# Building a minibinder against a bacterial ParB/Sulfiredoxin domain

One arginine stands out on this target: it sits on a helix, carries a positive charge, and is met by several parts of the starting binder at once. The target is a ParB/Sulfiredoxin domain-containing protein from bacteria, and the binder is an 84-residue minibinder. Structures and binding outcomes here are all computed inferences; none was measured.

Target sequence: MPVIDLAWHLDLPFWANGGKPFKVRPSAVAADRSRYPAQWERTMAADLRFALHARTRSTGQVVILDGIHRLLKASILGWPTVNVRLLTEADLDDIAIAAPR

Starting binder: MKRYYNLLDDDYDKEALREELRSLKFPEAFIDAFVEGFEEAREIYKEAGADIFVGEGKDWIVADGLNDPEVRKAYGLPPYYFLN

Computed backbone of the complex, before any changes:
């Protein structure tokens, strides 16, 4: 799947800063790795052999559910495509298992 | 206890989200930070067409907020290990 079709996720504030979720855009990590060393390390440690998980909206838009560090790594490395697995509602049910109590 | 899939759906309710996180044993300080951060960014995600999925269990599908090792360490939570 073309990285450019997924790259809009990199401009959304998905990542935490100082224990506060939803603060850091992945693109900001690529632009200033010294400010975000832990996120940079996770990005460079990402394993691009594993497909990103995504779903298709009814509009045809593909939306990532898991693998934003892999996407950022692919973008940094200049990869034209990434491997994507499209999940169904049944797949999401299998992943979203209730925690032990 | 209610299972949540997508926080950007029309049935989103921040007080129900707080209760779900409490039922999953997250501390109040984390719940406040999570809900505050999501509320501030929610319209950005909706306009872009993103998803923010939250599960009841250990294999949550979220952008980094609940499963980030640094966040979990900051609030005294056990780590989740998942593919980056």
């Amino acid at each position: 799947m073309p990285v450019i079709d997924l790259a809009w996720h990199l401009d959304l504030p998905f990542w935490a800063n100082g224990g506060k979720p939803f603060k850091v855009r992945p693109s900001a990590v690529a632009a200033d790795r010294s400010r975000y060393p832990a996120q940079w390390e996770r990005t460079m440690a990402a394993d691009l052999r594993f497909a990103l998980h995504a779903r298709t909206r009814s509009t045809g838009q593909v939306v990532i559910l898991d693998g934003i560090h892999r996407l950022l790594k692919a973008s940094i490395l200049g990869w034209p495509t990434v491997n994507v697995r499209l999940l169904t509602e049944a797949d999401l049910d299998d992943i979203a298992i209730a925690a032990p109590r | 206890m209610k299972r949540y899939y997508n926080l950007l759906d029309d049935d989103y309710d921040k007080e129900a989200l707080r209760e779900e996180l409490r039922s999953l044993k997250f501390p109040e300080a984390f719940i406040d930070a999570f809900v505050e951060g999501f509320e501030e960014a929610r319209e950005i995600y909706k306009e872009a067409g993103a998803d923010i999925f939250v599960g009841e269990g250990k294999d949550w599908i979220v952008a980094d907020g609940l499963n980030d090792p640094e966040v979990r360490k900051a609030y005294g939570l056990p780590p989740y290990y998942f593919l980056n």

That arginine is the target's Arg42. In the starting model, the binder's Asp64 and Asp68 formed salt bridges with it, and Asn84 hydrogen-bonded to it. Elsewhere, binder helix 2 lay along greasy target loops containing Pro13, Phe14, Pro21 and Phe22, while the loop after it reached strand residues Arg55 and Arg57.

Each mutant below is compared with the parent sequence, the best design so far. Its edits are carried forward only if the mutant is predicted to be the stronger binder.

## Asp10Glu + Asp59Val

Both aspartates sat in binder loops, without steady contact with the target. The first edit kept the negative charge; the second replaced it with a small greasy side chain.

Computed for Asp10Glu + Asp59Val: weaker binding to the target. Glu10 still made no steady contact, and Val59 only grazed Ile97. Phe53 lost its contact with Leu92, and Ile52 its contact with Phe14. The contacts don't show which edit was responsible.

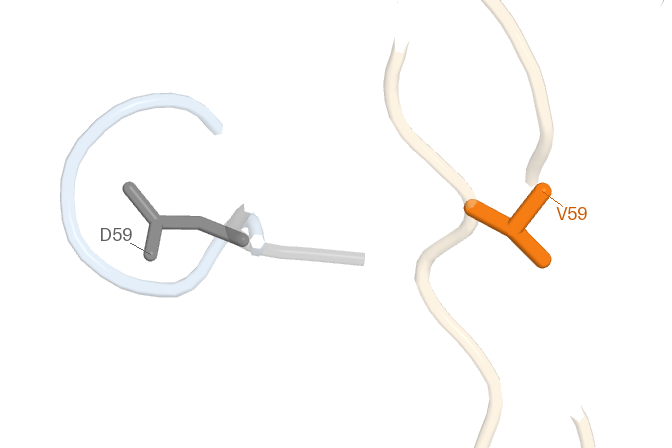
Asp59Val in close-up, with the old side chain gray, the new one orange and target residues in blue when close enough to draw (none is here); the old binder is laid onto the new pose. The close-ups each come from a single predicted structure, whose polar contacts are dashed; the discussion ignores those that don't recur across predictions.

## Arg3Gln + Tyr45Ser

Arg3, in a loop near the binder's start, formed a salt bridge with Asp93, hydrogen-bonded to its backbone and touched Ala96. On helix 2, Tyr45 lay against Leu12, Pro13, Phe14 and Phe22, and its side chain hydrogen-bonded to Pro13's backbone.

Relative to the parent sequence, Arg3Gln + Tyr45Ser probably binds much worse. Gln3 had no steady contact, Ser45 only brushed Leu12, and the binder shifted. Serine is too small to replace tyrosine's broad aromatic contact, a likely contributor, though the two edits cannot be separated.

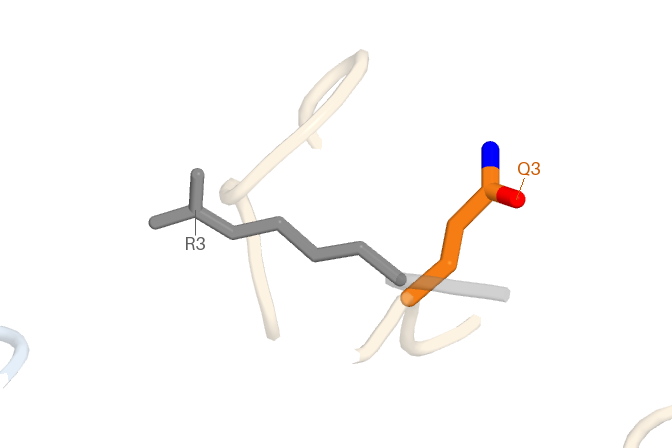
Arg3Gln, with the old binder laid onto the new pose and no target residue close enough to be drawn.

## Glu56Arg + Leu83Phe

Glu56, in a loop, sat at the edge of contact with Ile97 and Arg101. Leu83, near the binder's end, rested on Phe50.

Glu56Arg + Leu83Phe is predicted to be unfavorable for binding. Arg56 made no steady contact, and Phe83 met Ile95 instead of Phe50. Placing a positive charge near Arg101 may have hurt, but the new contact at position 83 leaves the cause open.

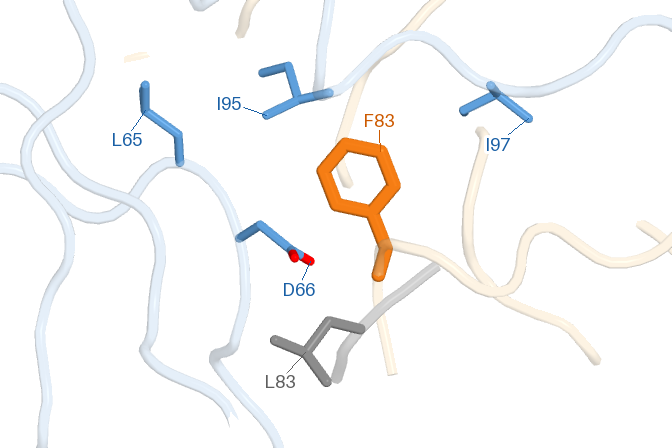
Leu83Phe beside target residues Leu65, Asp66, Ile95 and Ile97, with the old binder laid onto the new pose.

## Gly37Pro + Glu56Ile

Gly37 lay within helix 2, close to Pro21, Phe22 and Lys23 but making little contact. Glu56 again sat at the margin by Ile97 and Arg101.

Versus the parent sequence, the Gly37Pro + Glu56Ile variant is probably much the weaker binder. The model could not place it reliably, so its contacts cannot be read. Proline often disrupts a helix, which may explain part of the loss.

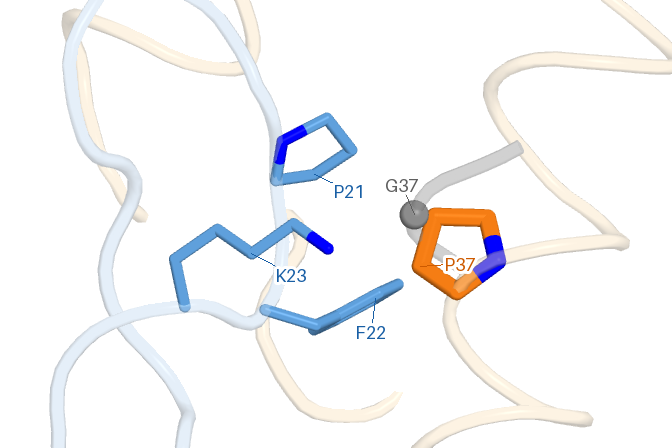
Gly37Pro on helix 2, near target residues Pro21, Phe22 and Lys23.

## Arg3Lys + Val62Leu + Leu66Met

Arg3 still held Asp93 and touched Ala96. In a later loop, Val62 grazed Leu65, while nearby Leu66 had no steady contact.

Computed for Arg3Lys + Val62Leu + Leu66Met: tighter binding to the target. All three edits were carried into the new parent sequence. Yet Lys3 kept only a light touch on Ala96, Leu62 still just grazed Leu65, and Met66 touched nothing steadily. The contacts do not explain the gain, though they suggest that the Asp93 salt bridge was dispensable in this combination.

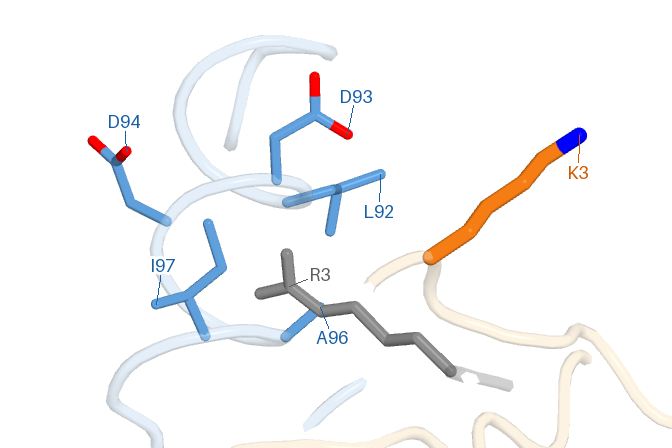
Arg3Lys near target residues Leu92, Asp93, Asp94, Ala96 and Ile97.

## Ile44Leu + Pro78Lys

Ile44, on helix 2, made glancing contact with Leu12, Pro13 and Arg25. Pro78, in a loop near the binder's end, met nothing steadily.

Relative to the parent sequence, Ile44Leu + Pro78Lys is predicted to be the better binder, and both edits were carried forward. Leu44 settled against Pro13, while Lys78 remained without steady contact. Leucine's differently branched side chain may suit this greasy spot better, but lysine's share is unknown.

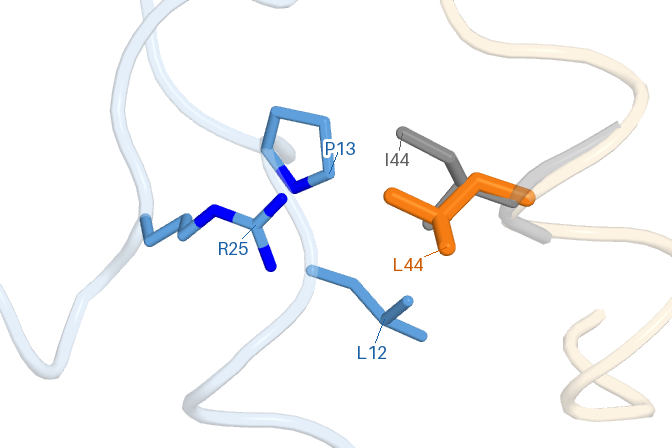
Ile44Leu on helix 2, facing target residues Leu12, Pro13 and Arg25.

## Asp64Met + Asp68Tyr

These loop aspartates both formed salt bridges with Arg42. Asp64 also touched Trp15; Asp68 touched Ala16 and hydrogen-bonded to Gln39.

Asp64Met + Asp68Tyr is predicted to be strongly unfavorable for binding. Met64 moved onto Phe14, Tyr68 found no steady partner, and the pose shifted. Pro69 and Asn84 also lost contact with Arg42. Removing two negative charges facing an arginine is the likely problem.

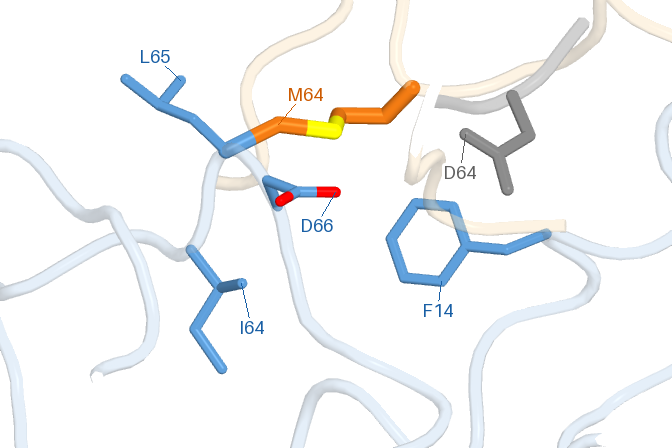
Asp64Met with target residues Phe14, Ile64, Leu65 and Asp66, the old binder laid onto the new pose.

## Asp51Glu + Asn67Ala

Asp51, in the loop after helix 2, formed salt bridges with Arg55 and Arg57 and lay against Val63 and Leu65. Asn67, in a later loop, had no steady contact.

Versus the parent sequence, the Asp51Glu + Asn67Ala variant is probably the stronger binder, so both edits joined the parent. Glu51 kept the salt bridge with Arg55 and its contact with Val63, but not the one with Arg57; Ala67 still touched nothing steadily. Glutamate keeps the charge on a longer side chain, which may suit Arg55, although Asn67Ala could have contributed.

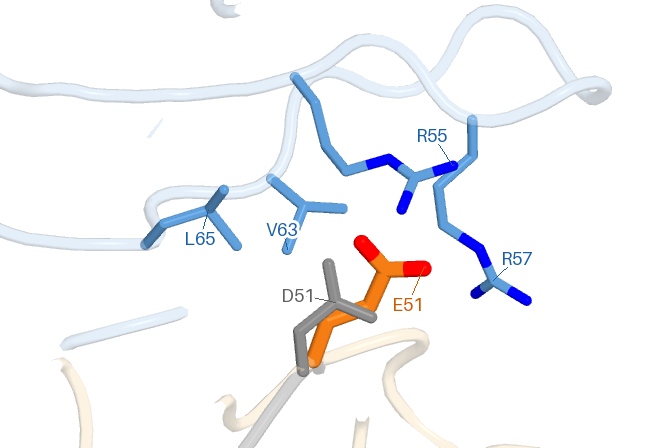
Asp51Glu among target residues Arg55, Arg57, Val63 and Leu65.

## Ile61Leu + Tyr75Asp + Phe82Trp

Ile61, in a loop, touched Ile97. Tyr75, on helix 3, lay against Gly19, with its side chain hydrogen-bonded to that residue's backbone. Phe82, near the binder's end, covered part of Arg42.

Computed for Ile61Leu + Tyr75Asp + Phe82Trp: much weaker binding to the target. Leu61 and Asp75 made no steady contact, Trp82 moved to Ile95, and the pose shifted. Aspartate lacks tyrosine's aromatic ring, a plausible part of the loss, but three edits are entangled here.

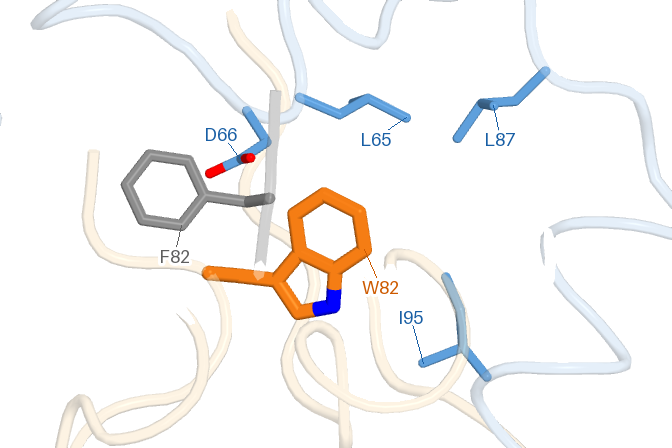
Phe82Trp near target residues Leu65, Asp66, Leu87 and Ile95, with the old binder laid onto the new pose.

## Arg72Tyr + Tyr75Gly

Both residues sat on helix 3. Arg72 had no steady contact; Tyr75 held Gly19 as before.

Relative to the parent sequence, Arg72Tyr + Tyr75Gly probably binds much worse. Tyr72 only skimmed Arg42, Gly75 touched nothing steadily, and the shifted pose lost Asp68's salt bridge with Arg42. Glycine has no side chain to replace tyrosine's contact, which probably mattered.

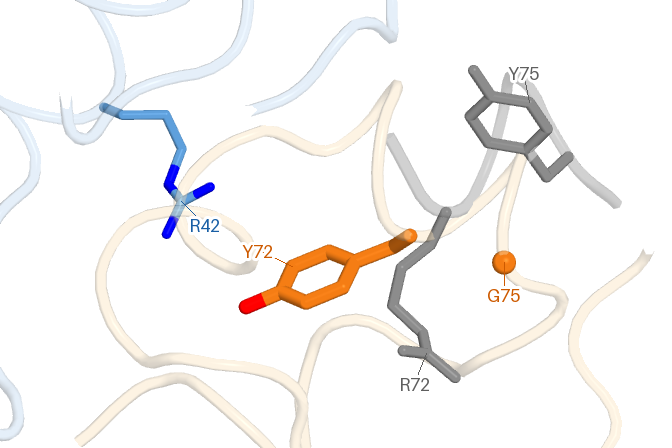
Arg72Tyr and Tyr75Gly on helix 3, with target residue Arg42 drawn and the old binder laid onto the new pose.

## Gly49Leu + Met66Ser + Tyr80Asp

Gly49, in the loop after helix 2, used its backbone to hydrogen-bond to Arg57. Met66 and Tyr80, in later loops, had no steady contact.

Gly49Leu + Met66Ser + Tyr80Asp is predicted to be strongly unfavorable for binding. No reliable placement emerged, so the new contacts are unknown. Leucine may have crowded a spot where glycine fits, but the other edits could also have contributed.

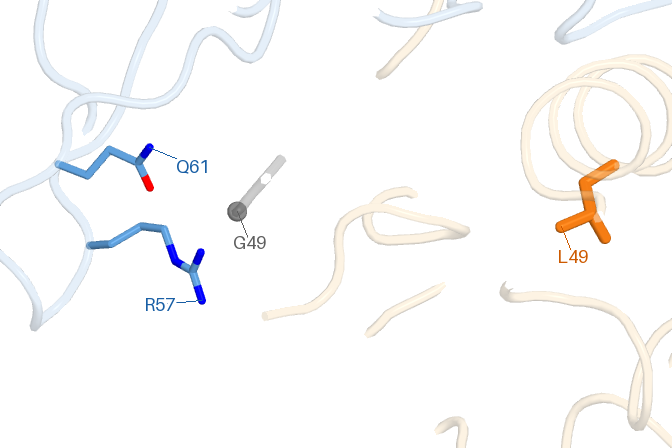
Gly49Leu near target residues Arg57 and Gln61, the variant laid onto the earlier design's pose.

## Phe34Trp + Glu56Ile

Phe34, on helix 2, lay against Pro21 and Phe22. Glu56 now shared a backbone-to-backbone hydrogen bond with Ile95.

Versus the parent sequence, the Phe34Trp + Glu56Ile variant is probably much the weaker binder. Trp34 kept both of phenylalanine's contacts, whereas Ile56 lost its hydrogen bond. The pose shifted, and Glu51 turned from Arg55 to Arg57. The lost hydrogen bond at position 56 may have contributed, but the larger ring at 34 cannot be ruled out.

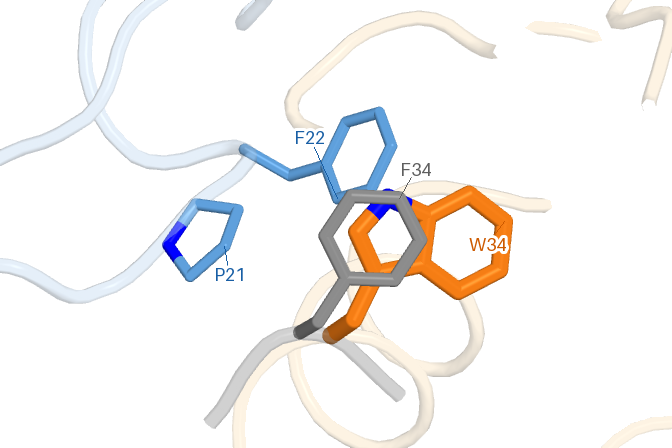
Phe34Trp against target residues Pro21 and Phe22.

## Ala33Asn + Glu51Pro + Val71Tyr

Ala33, on helix 2, lightly touched Gly19 and Pro21. Glu51 paired with Arg55 and lay on Val63, while Val71, on helix 3, met Gly19.

Computed for Ala33Asn + Glu51Pro + Val71Tyr: much weaker binding to the target. Asn33 gained a hydrogen bond to Lys20, and Tyr71 spread over Ala16, Gly19 and Pro21. Pro51 kept Val63 but, being uncharged, could not pair with Arg55. That loss is a likely factor in a shifted pose, despite the gains elsewhere.

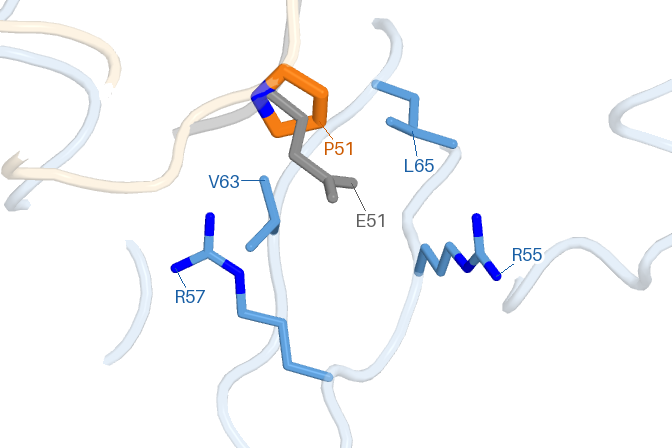
Glu51Pro near target residues Arg55, Arg57, Val63 and Leu65.

## Tyr45Val + Trp60Ile

Tyr45 still covered Leu12, Pro13, Phe14 and Phe22 and hydrogen-bonded to Pro13's backbone. Trp60, in a loop, lay against Leu87 and Ile95.

Relative to the parent sequence, Tyr45Val + Trp60Ile probably binds much worse. Val45 kept only Leu12, and Ile60 had no steady contact. Both edits exchanged a large aromatic side chain for a smaller one, so lost contact area is the likely reason.

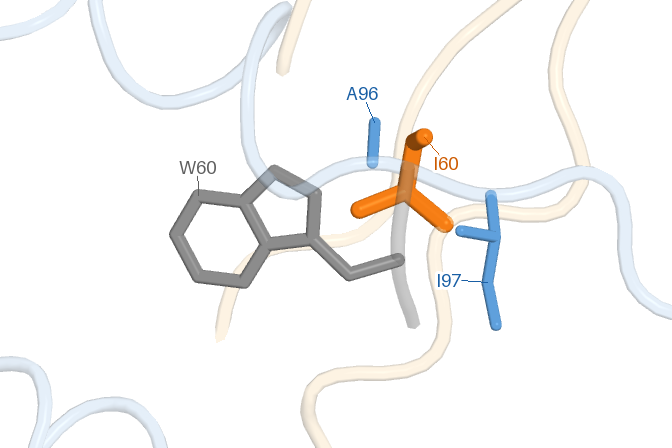
Trp60Ile near target residues Ala96 and Ile97, with the old binder laid onto the new pose.

## Tyr4Asp + Glu51Arg + Lys58Met

Tyr4, on the binder's first strand, grazed Leu92 and Asp93. Glu51 held Arg55 and Val63, and Lys58, in a loop, came near Asp94.

Tyr4Asp + Glu51Arg + Lys58Met is predicted to be strongly unfavorable for binding. The model gave no dependable placement. All three edits put charges in doubtful places or removed a suitable one: Asp4 near Asp93, Arg51 near Arg55, and no positive charge at 58 to face Asp94. Electrostatic mismatch is therefore a reasonable inference.

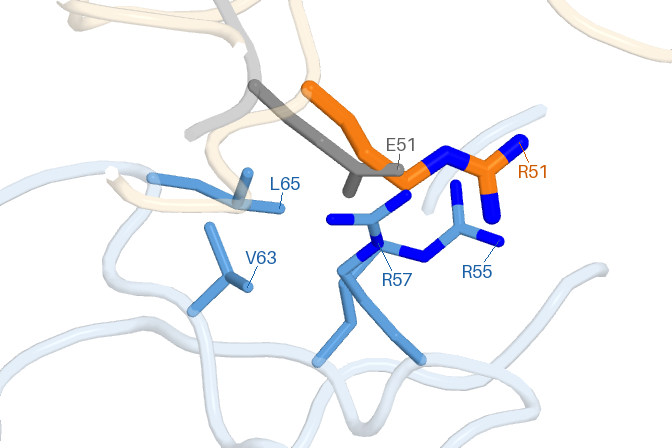
Glu51Arg near target residues Arg55, Arg57, Val63 and Leu65, the variant laid onto the earlier design's pose.

## Ile61Thr + Val71His

Ile61 touched Ile97 from its loop, and Val71 touched Gly19 from helix 3.

Versus the parent sequence, the Ile61Thr + Val71His variant is probably much the weaker binder. Thr61 lost steady contact, His71 moved to Pro21, and the pose shifted, costing Ala50 and Ile52 their contacts with Phe14. Both new side chains are more polar than the old ones, which may suit these greasy contacts poorly.

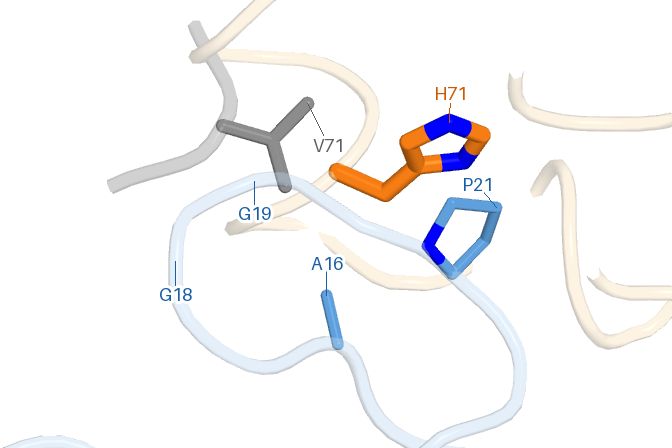
Val71His near target residues Ala16, Gly18, Gly19 and Pro21.

## Glu51Val + Leu62Asn

Glu51 paired with Arg55 and touched Val63; Leu62 now rested on Leu65.

Computed for Glu51Val + Leu62Asn: weaker binding to the target. Val51 kept Val63 but not Arg55, and Asn62 left Leu65 for a faint touch on Phe14. One edit removed a useful charge and the other put a polar group in a greasy spot; either could explain the loss.

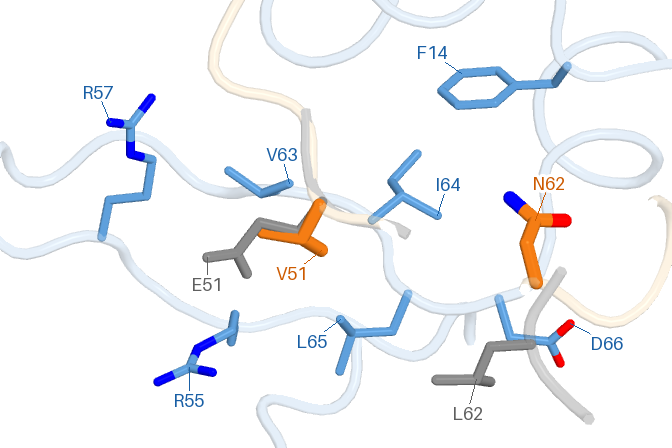
Glu51Val and Leu62Asn, with target residues Phe14, Arg55, Arg57, Val63, Ile64, Leu65 and Asp66.

## Gly49Tyr + Lys78Ile

Gly49's backbone hydrogen-bonded to Arg57, while Lys78 lightly touched Arg101.

Relative to the parent sequence, Gly49Tyr + Lys78Ile probably binds much worse. Again the complex could not be placed with confidence. A bulky ring in glycine's place may have crowded the loop, though Lys78Ile was not tested alone.

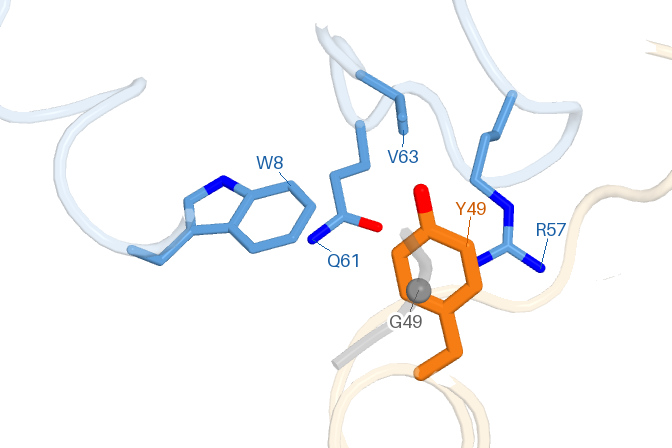
Gly49Tyr near target residues Trp8, Arg57, Gln61 and Val63, the variant laid onto the earlier design's pose.

## The final design

The overall best is the parent sequence left after the last mutant: the starting binder plus Arg3Lys, Ile44Leu, Asp51Glu, Val62Leu, Leu66Met, Asn67Ala and Pro78Lys. It is predicted to bind far more strongly than the start.

Final binder: MKKYYNLLDDDYDKEALREELRSLKFPEAFIDAFVEGFEEARELYKEAGAEIFVGEGKDWILADGMADPEVRKAYGLKPYYFLN

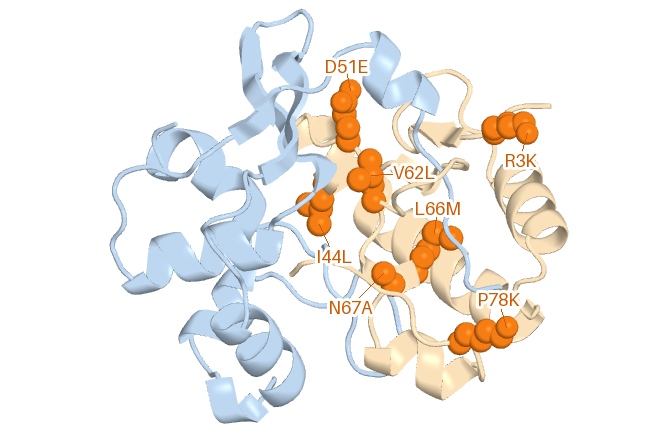
The whole final complex, with the target pale blue, the binder pale orange and the side chains that differ from the start shown as orange spheres.

## What this target wants from a binder

The predictions favor a greasy, aromatic helix 2 against the target's Leu12–Phe14 and Pro21–Phe22 loops. Tyr45 looks central: both smaller replacements came with large predicted losses, though always beside another edit. Phe34 and Phe38 cover Phe22, and Leu44 fits against Pro13.

The target's arginines call for negative charge. Asp64 and Asp68 face Arg42, and losing both together was costly in the predictions. At position 51, glutamate facing Arg55 was favored over aspartate, and proline, arginine and valine all appeared in weaker-ranked mutants. Near Asp93, however, a salt bridge from position 3 seems optional.

On helix 3, the predictions favor keeping Tyr75 on Gly19 and a small, greasy Val71 beside it. In the loops, they favor greasy side chains at 60, 61 and 62, glycine at 49 and glutamate at 56. What to avoid follows: bulk at 49, shrinking the aromatics at 45 and 75, and positive charge at 51, where it would face Arg55. These edits were all tested in combination, so each lesson is a lead rather than a settled rule.